# Nanobody mutations against a YkgJ family protein

A tyrosine stands on a helix of the target, a YkgJ family cysteine cluster protein from a Bacteroidales bacterium, with a lysine one turn away and a proline-containing loop nearby. The binder is a nanobody that covers this site with its CDR loops and part of its framework. All structures and binding outcomes here come from computation, and none is measured.

Target sequence: MEKENALQNYIKMRDEVDAHCARLYALHSSHLNCGEGCDKCCMDFGIFPVEYYSIIEQASKDLTKGQQQTSEMDCPFLVDHRCVIYAARPIICRTQGLPLLFMGEEGWELSACELNFNQFDFGEFHQENTFPQDRYNSRLYLINKEFIETLAGKPYQPTDLIPLRQLFQKYLKH

Starting nanobody: DVQLVESGGGLVQPGGSLRLSCAASESIKSYDLLAWYRQGPGEQRELVAVILFFRFRDYADSVKGRFTISRDNAKNMVYLLMSNLRPEDTAVYYCNRDTGDPWGQGTQVTVSS

Predicted structure:
């Protein structure tokens, strides 16, 4: 399998995620308090290797615009309340703030940001107005598993996550 | 940080079964990726089984059909049911939530006639 094909599968999935998110933002616009400049969910997340390499390929020049954070929990690419790699964001950053639906042990479960949907009846959530979180998490895992098999030396296992700070540190200037 | 402690290992004959347990010190979230790894003498640690959410599972080819990973979030537990064990399954077994976390002490599984 070619490295380019595995990365293209990730980009295609990312575009599907963005289309879902755009539809849900439009649908729920009156209940969403998150927008540009909201940074309460910007953390130093661990991301899959396929996402790491995608960010390097798409946004390598923007990686130097990050800053050292005083907390290890804070995302290094949040500068002046803006994400300096916004177009290349990993999947977890794209779905923040939206109502997330996933299959739990006893049935469907719902997760939503406490800042959003303050006056919304949570009983009104269903498959058509929520983000299908477990579906895309499973797809991302499988896409990454394919991607890492294309890398010379097999440097990763399917469960390896790379902290966002590692991207910043790799491109940090003296 | 979630601390994960392995137990349930032991000495077993080929063809036997064991159930490994992994206790978490804090709540396991539904979206956590949970995995079992193993490391044989002089070998690199290898992935054995993964569970994502409650239903998606993935396994190393060498253990497919013989091992089952499961989780019980109410008890903060992850399990590995191993059946039809072979001498090549001899290893220290580790559980982990994210590969950036410190590894626990592991639990020794020895398959020997």
């Amino acid at each position: 399998m070619e490295k380019e094909n595995a990365l293209q599968n990730y980009i295609k999935m990312r575009d599907e995620v963005d289309a879902h998110c755009a539809r849900l933002y439009a649908l729920h616009s009156s209940h969403l308090n998150c927008g540009e400049g909201c940074d309460k969910c910007c953390m130093d997340f661990g991301i899959f290797p396929v996402e790491y390499y995608s960010i390097i390929e798409q946004a390598s020049k923007d990686l130097t615009k990050g800053q050292q954070q005083t907390s290890e929990m804070d995302c290094p690419f949040l500068v002046d309340h803006r994400c300096v790699i916004y177009a290349a964001r990993p999947i977890i950053c794209r779905t923040q703030g939206l109502p997330l639906l996933f299959m739990g042990e006893e049935g469907w479960e719902l997760s939503a940001c406490e800042l959003n949907f303050n006056q919304f009846d949570f009983g009104e959530f269903h498959q058509e107005n929520t983000f299908p979180q477990d579906r895309y998490n499973s797809r991302l895992y499988l896409i990454n598993k394919e991607f890492i098999e294309t890398l010379a030396g097999k440097p990763y296992q399917p469960t390896d996550l790379i902290p966002l700070r590692q991207l910043f540190q790799k491109y940090l200037k003296h | 940080d979630v601390q994960l402690v392995e137990s349930g290992g032991g000495l077993v004959q080929p063809g036997g079964s064991l159930r490994l347990s992994c206790a978490a010190s804090e709540s396991i979230k539904s979206y956590d990726l949970l995995a079992w790894y193993r490391q044989g003498p002089g070998e690199q640690r290898e992935l054995v089984a993964v569970i994502l959410f409650f239903r998606f599972r993935d396994y190393a080819d060498s253990v497919k059909g013989r091992f089952t990973i499961s989780r019980d979030n109410a008890k903060n537990m992850v399990y590995l049911l191993m059946s039809n064990l072979r001498p090549e399954d001899t290893a220290v077994y580790y559980c982990n939530r994210d590969t950036g976390d410190p590894w626990g002490q592991g639990t020794q599984v020895t398959v020997s006639s």

Numbering is sequential along each chain and follows no antibody scheme. Each candidate is made from the incumbent, the best design so far, and compared with it.

## Gly100 to Leu

Gly100, in the binder's CDR3, has no steady contact with the target. Leucine here is predicted to stabilize the complex greatly, and the candidate becomes the incumbent. The new side chain only grazes target Gly46, Leu161 and Pro163. It may cover a nonpolar patch, though such light contacts hardly explain so large a gain.

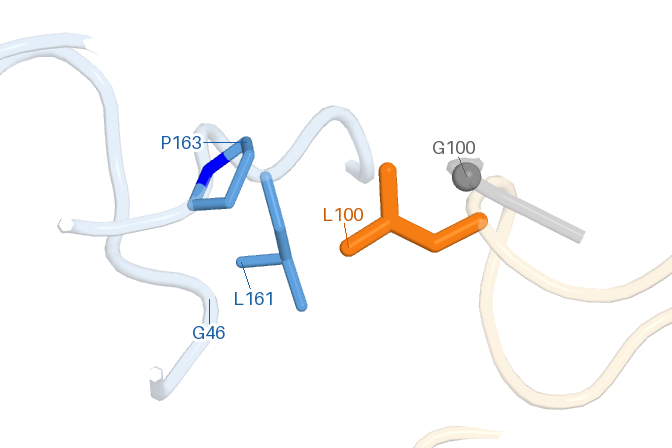
Gly100 to Leu near target Gly46, Leu161 and Pro163, with the old residue in gray, the new in orange and the target's in blue. Only one of the repeated predictions is pictured each time, with dashes for its possible hydrogen bonds; the text goes by what most predictions agree on, which may be fewer bonds.

## Ser30 to Gly

In CDR1, Ser30 rests against target Phe102 and hydrogen-bonds to Glu109. The mutation is predicted to destabilize the complex and is dropped. Glycine keeps neither contact, the likely cost, and binder Phe53 also loses touch with target Asp134.

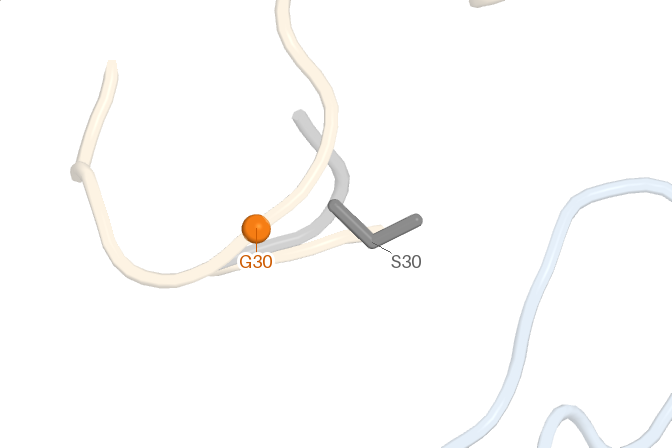
Ser30 to Gly, with the old binder laid onto the new pose and no target residue near enough to draw.

## Leu33 to Lys

Leu33 of CDR1 lies against target Phe48, Tyr141 and Thr159. With lysine, the prediction is a strongly destabilized complex, so leucine stays. The binder takes a different pose, in which Lys33 forms a salt bridge with target Asp160, hydrogen-bonds to the Thr159 backbone and touches Thr159 and Leu161. These links apparently cannot replace nonpolar packing against the aromatic rings.

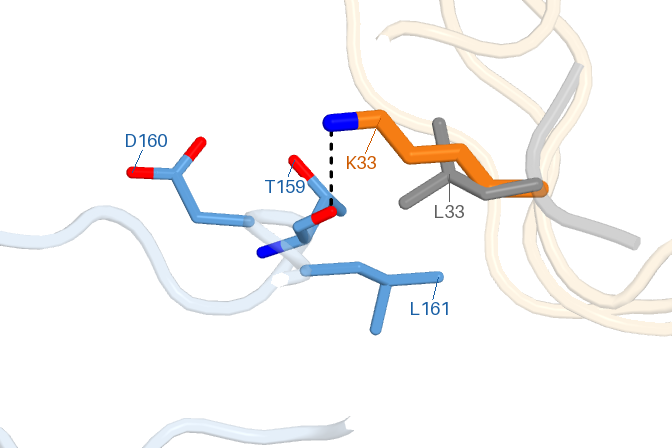
Leu33 to Lys beside target Thr159, Asp160 and Leu161, with the old binder laid onto the new pose.

## Arg55 to Met

Arg55, in CDR2, leans on target Met103. Predicted stability is about the same with methionine, and the incumbent stands. Met55 keeps that contact, suggesting that it needs no positive charge.

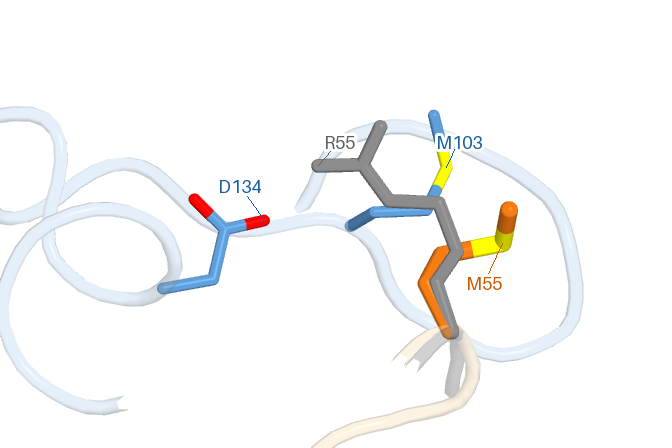
Arg55 to Met beside target Met103 and Asp134.

## Asp58 to Glu

Asp58 of CDR2 both touches and hydrogen-bonds to target Tyr141, and forms a salt bridge with Lys145. Glutamate is predicted to destabilize the complex severely and is discarded. The candidate has no reliable pose from which to read contacts. Since the charge is unchanged, the extra methylene may put the carboxylate out of register with its partners.

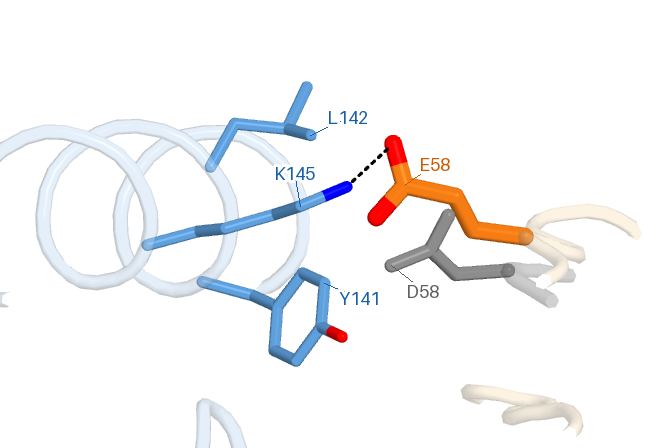
Asp58 to Glu with target Tyr141, Leu142 and Lys145.

## Phe53 to Gly

The CDR2 ring of Phe53 contacts target Phe102, Gln133, Asp134 and Asn137. Removing it is predicted to stabilize the complex, making this the new incumbent. Gly53 has no steady contact, but neighboring Leu52 gains one with target Ser138. Perhaps the ring suits its mostly polar surroundings poorly, or glycine lets the loop settle.

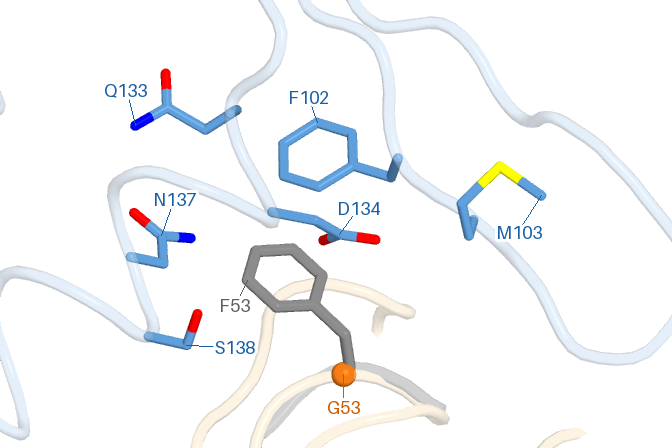
Phe53 to Gly with target Phe102, Met103, Gln133, Asp134, Asn137 and Ser138.

## Asp98 to Gly

Asp98, in CDR3, just brushes target Leu161. The mutation leaves predicted stability essentially unchanged and is not kept. Gly98 brushes Thr159 instead, while binder Leu33, Leu52 and Phe54 gain or trade contacts. The aspartate side chain seems to contribute little.

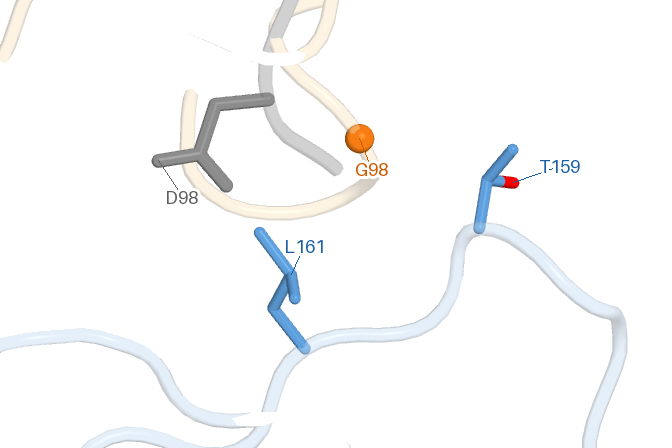
Asp98 to Gly near target Thr159 and Leu161.

## Asp32 to Asn, Leu33 to Ile, Asp98 to Gly and Asp101 to Gly

In the incumbent, Asp32 of CDR1 and Asp101 of CDR3 have no steady target contact. Leu33 meets target Tyr141 and Thr159, and Asp98 grazes Leu161. Together, the four mutations are predicted to stabilize the complex, and all are carried forward.

Asn32 hydrogen-bonds to target Asn137, Ile33 nestles against Phe48, Thr159 and Leu161, and Gly98 makes a backbone-to-backbone hydrogen bond with Leu161. Gly101 remains out of contact. Binder Tyr37 adds contact with target Gln157 and a hydrogen bond to the Thr159 backbone, while binder Ser30 and Leu47 lose their hydrogen bonds to Glu109 and Gln157.

A closer fit to the target loop may be responsible, as may shedding three negative charges against an acidic target. No single mutation can take the credit, and Gly98 alone makes no clear difference.

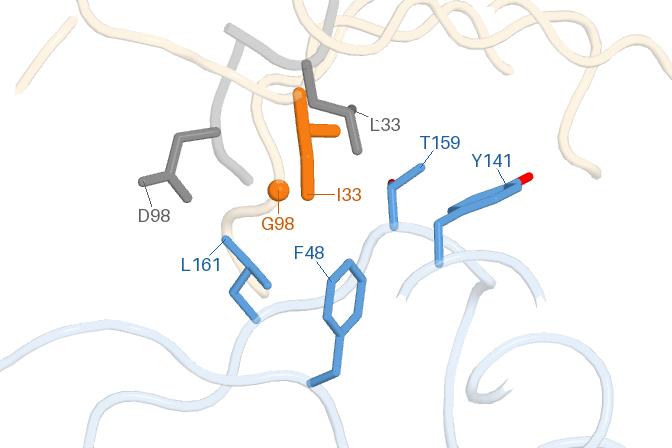
Leu33 to Ile and Asp98 to Gly with target Phe48, Tyr141, Thr159 and Leu161.

## Phe56 to Leu

Phe56, in CDR2, spans target Ser138, Tyr141 and Leu142 on the helix. Leucine is predicted to destabilize the complex sharply, so phenylalanine remains. Leu56 misses Leu142, the pose shifts, and binder Tyr37 loses its newly gained contacts with the target loop. The broad ring probably helps seat the whole nanobody.

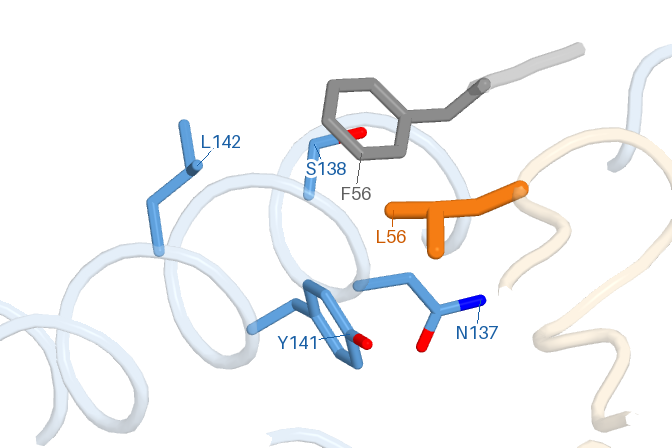
Phe56 to Leu with target Asn137, Ser138, Tyr141 and Leu142.

## Ile33 to Val, Phe54 to Val, Phe56 to Leu and Asn96 to Phe

Binder Ile33 contacts target Phe48, Thr159 and Leu161, while Phe54 of CDR2 lies over Gly104 and Glu105. Phe56 covers the helix around Tyr141, and Asn96 of CDR3 lightly touches Thr159. A heavily destabilized complex is predicted for this combination, and none of it is kept. No dependable pose emerges. Leu56 is costly on its own and could account for the result, so the other three mutations cannot be judged.

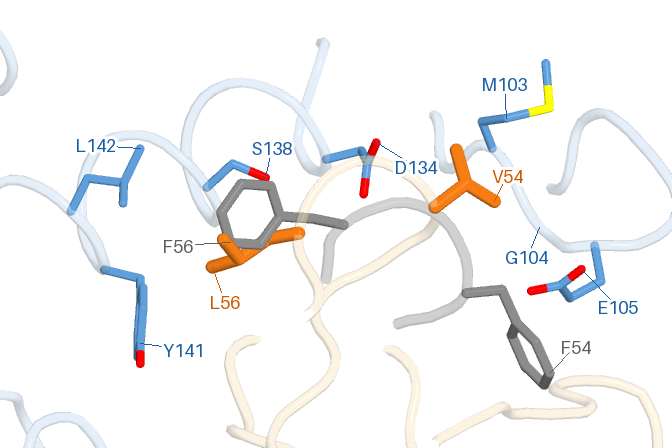
Phe54 to Val and Phe56 to Leu with target Met103, Gly104, Glu105, Asp134, Ser138, Tyr141 and Leu142.

## Leu100 to Ile

Binder Leu100 now sits against target Asp160 and Leu161. Isoleucine is predicted neither to stabilize nor to destabilize the complex appreciably, and leucine stays. Ile100 keeps only the Asp160 contact, so nonpolar bulk may matter more here than exact shape.

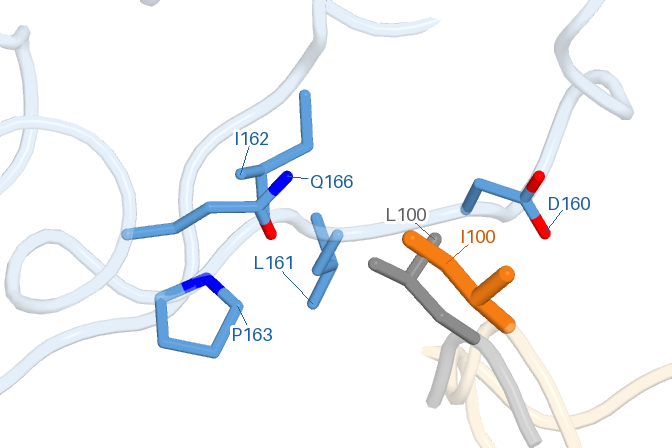
Leu100 to Ile with target Asp160, Leu161, Ile162, Pro163 and Gln166.

## Ile33 to Glu

Binder Ile33 fills the space by target Phe48, Thr159 and Leu161. Glutamate is predicted to destabilize the complex greatly, and the incumbent holds. Glu33 only skims Gly46, Phe48 and Leu161. The pose shifts, breaking the hydrogen bonds from binder Tyr37 to the Thr159 backbone and from binder Arg45 to Gln157. With both charges faring badly, this spot appears to need a nonpolar side chain.

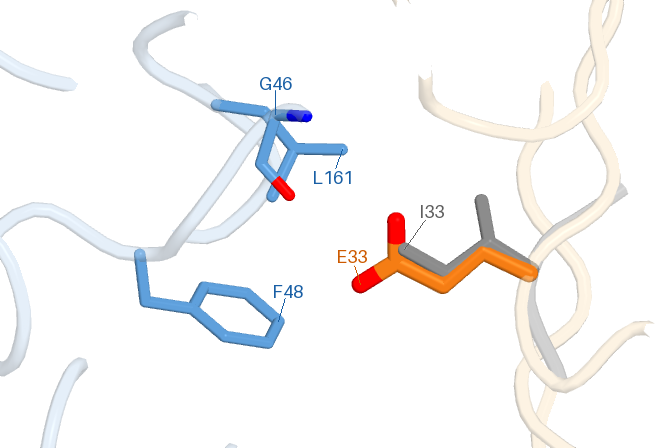
Ile33 to Glu near target Gly46, Phe48 and Leu161, with the old binder laid onto the new pose.

## Phe54 to Tyr

Binder Phe54 rests on target Gly104 and Glu105. Adding a hydroxyl has no clear effect on predicted stability, so the mutation is left behind. Tyr54 keeps both contacts, suggesting that either ring serves. Elsewhere, binder Arg55 gains a hydrogen bond to the Gly104 backbone and Asn73 reaches Glu105, while Leu52 loses Ser138.

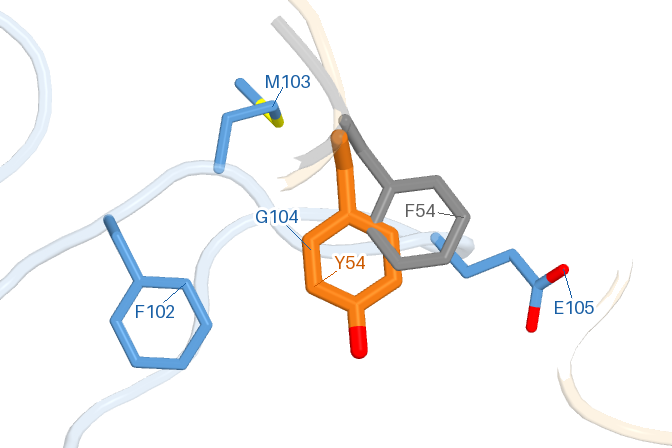
Phe54 to Tyr with target Phe102, Met103, Gly104 and Glu105.

## Arg55 to Asn

Binder Arg55 now touches target Met103 and Asp134. The complex is predicted to be about as stable with asparagine, and arginine is retained. Asn55 preserves both contacts and hydrogen-bonds to Asp134. An exposed hydrogen bond may gain little over one to water, and the position seems tolerant of varied chemistry.

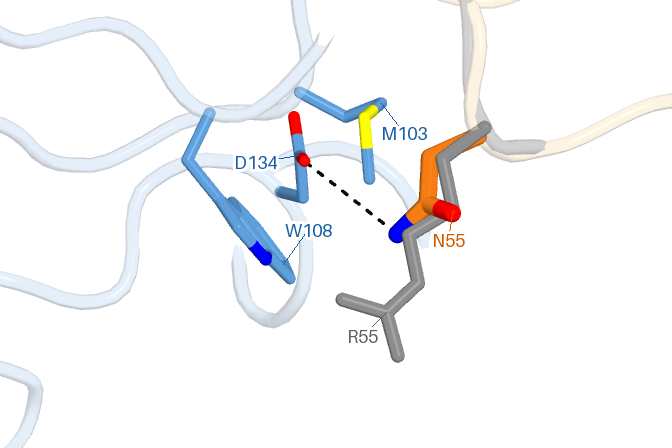
Arg55 to Asn with target Met103, Trp108 and Asp134.

## Asp58 to His

Binder Asp58 still links target Tyr141 and Lys145. Histidine is predicted to destabilize the complex markedly and is set aside. His58 lies against Tyr141 and Leu142 but forms neither the hydrogen bond nor the salt bridge. Binder Asn32 and Arg45 also lose their hydrogen bonds to the target. Taken with the glutamate result, this suggests that both charge and short reach matter.

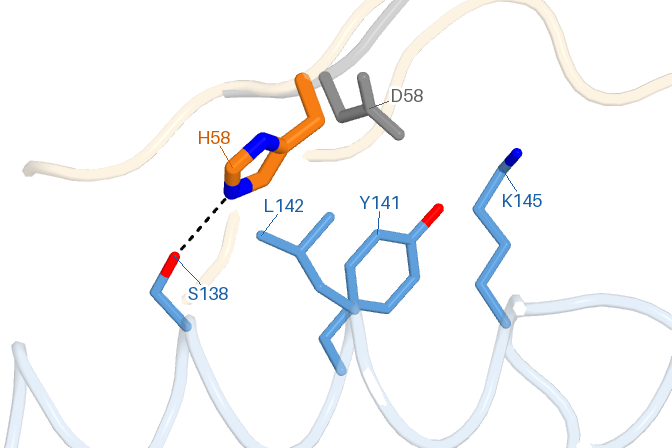
Asp58 to His with target Ser138, Tyr141, Leu142 and Lys145.

## The resulting design

The best design overall carries Asn32, Ile33, Gly53, Gly98, Leu100 and Gly101. Its modelled interface is confident, and it is predicted to form a far more stable complex than the starting nanobody.

Final sequence: DVQLVESGGGLVQPGGSLRLSCAASESIKSYNILAWYRQGPGEQRELVAVILGFRFRDYADSVKGRFTISRDNAKNMVYLLMSNLRPEDTAVYYCNRGTLGPWGQGTQVTVSS

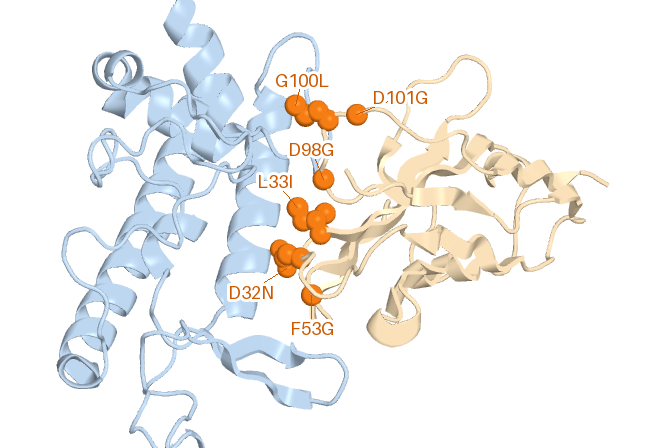
The whole final complex, with the target pale blue, the binder pale orange and side chains that differ from the start as orange spheres.

## What this target wants from a binder

At the helix around target Tyr141, the predictions favor a broad aromatic ring at binder position 56 and a short acid at 58 that reaches both Tyr141 and Lys145. Binder Val50 and Leu52 add nonpolar contact with the tyrosine, though neither is varied.

At the target loop from Gln157 to Pro163, they favor leucine or isoleucine at binder positions 33 and 100. Framework Tyr37 and Arg45, also never varied, supply hydrogen bonds there. Asn32, Ile33, Gly98 and Gly101 are supported as a group.

Toward the edge, glycine is preferred to phenylalanine at binder position 53, either tested ring suits 54, and 55 accepts arginine, methionine or asparagine. Serine beats glycine at 30, at least while it reaches target Glu109.

The predictions argue against either charge at 33, shrinking Phe56 to leucine, and lengthening or neutralizing Asp58. They also caution against counting contacts, since a candidate can gain a salt bridge and fare far worse, or lose a well-connected ring and improve.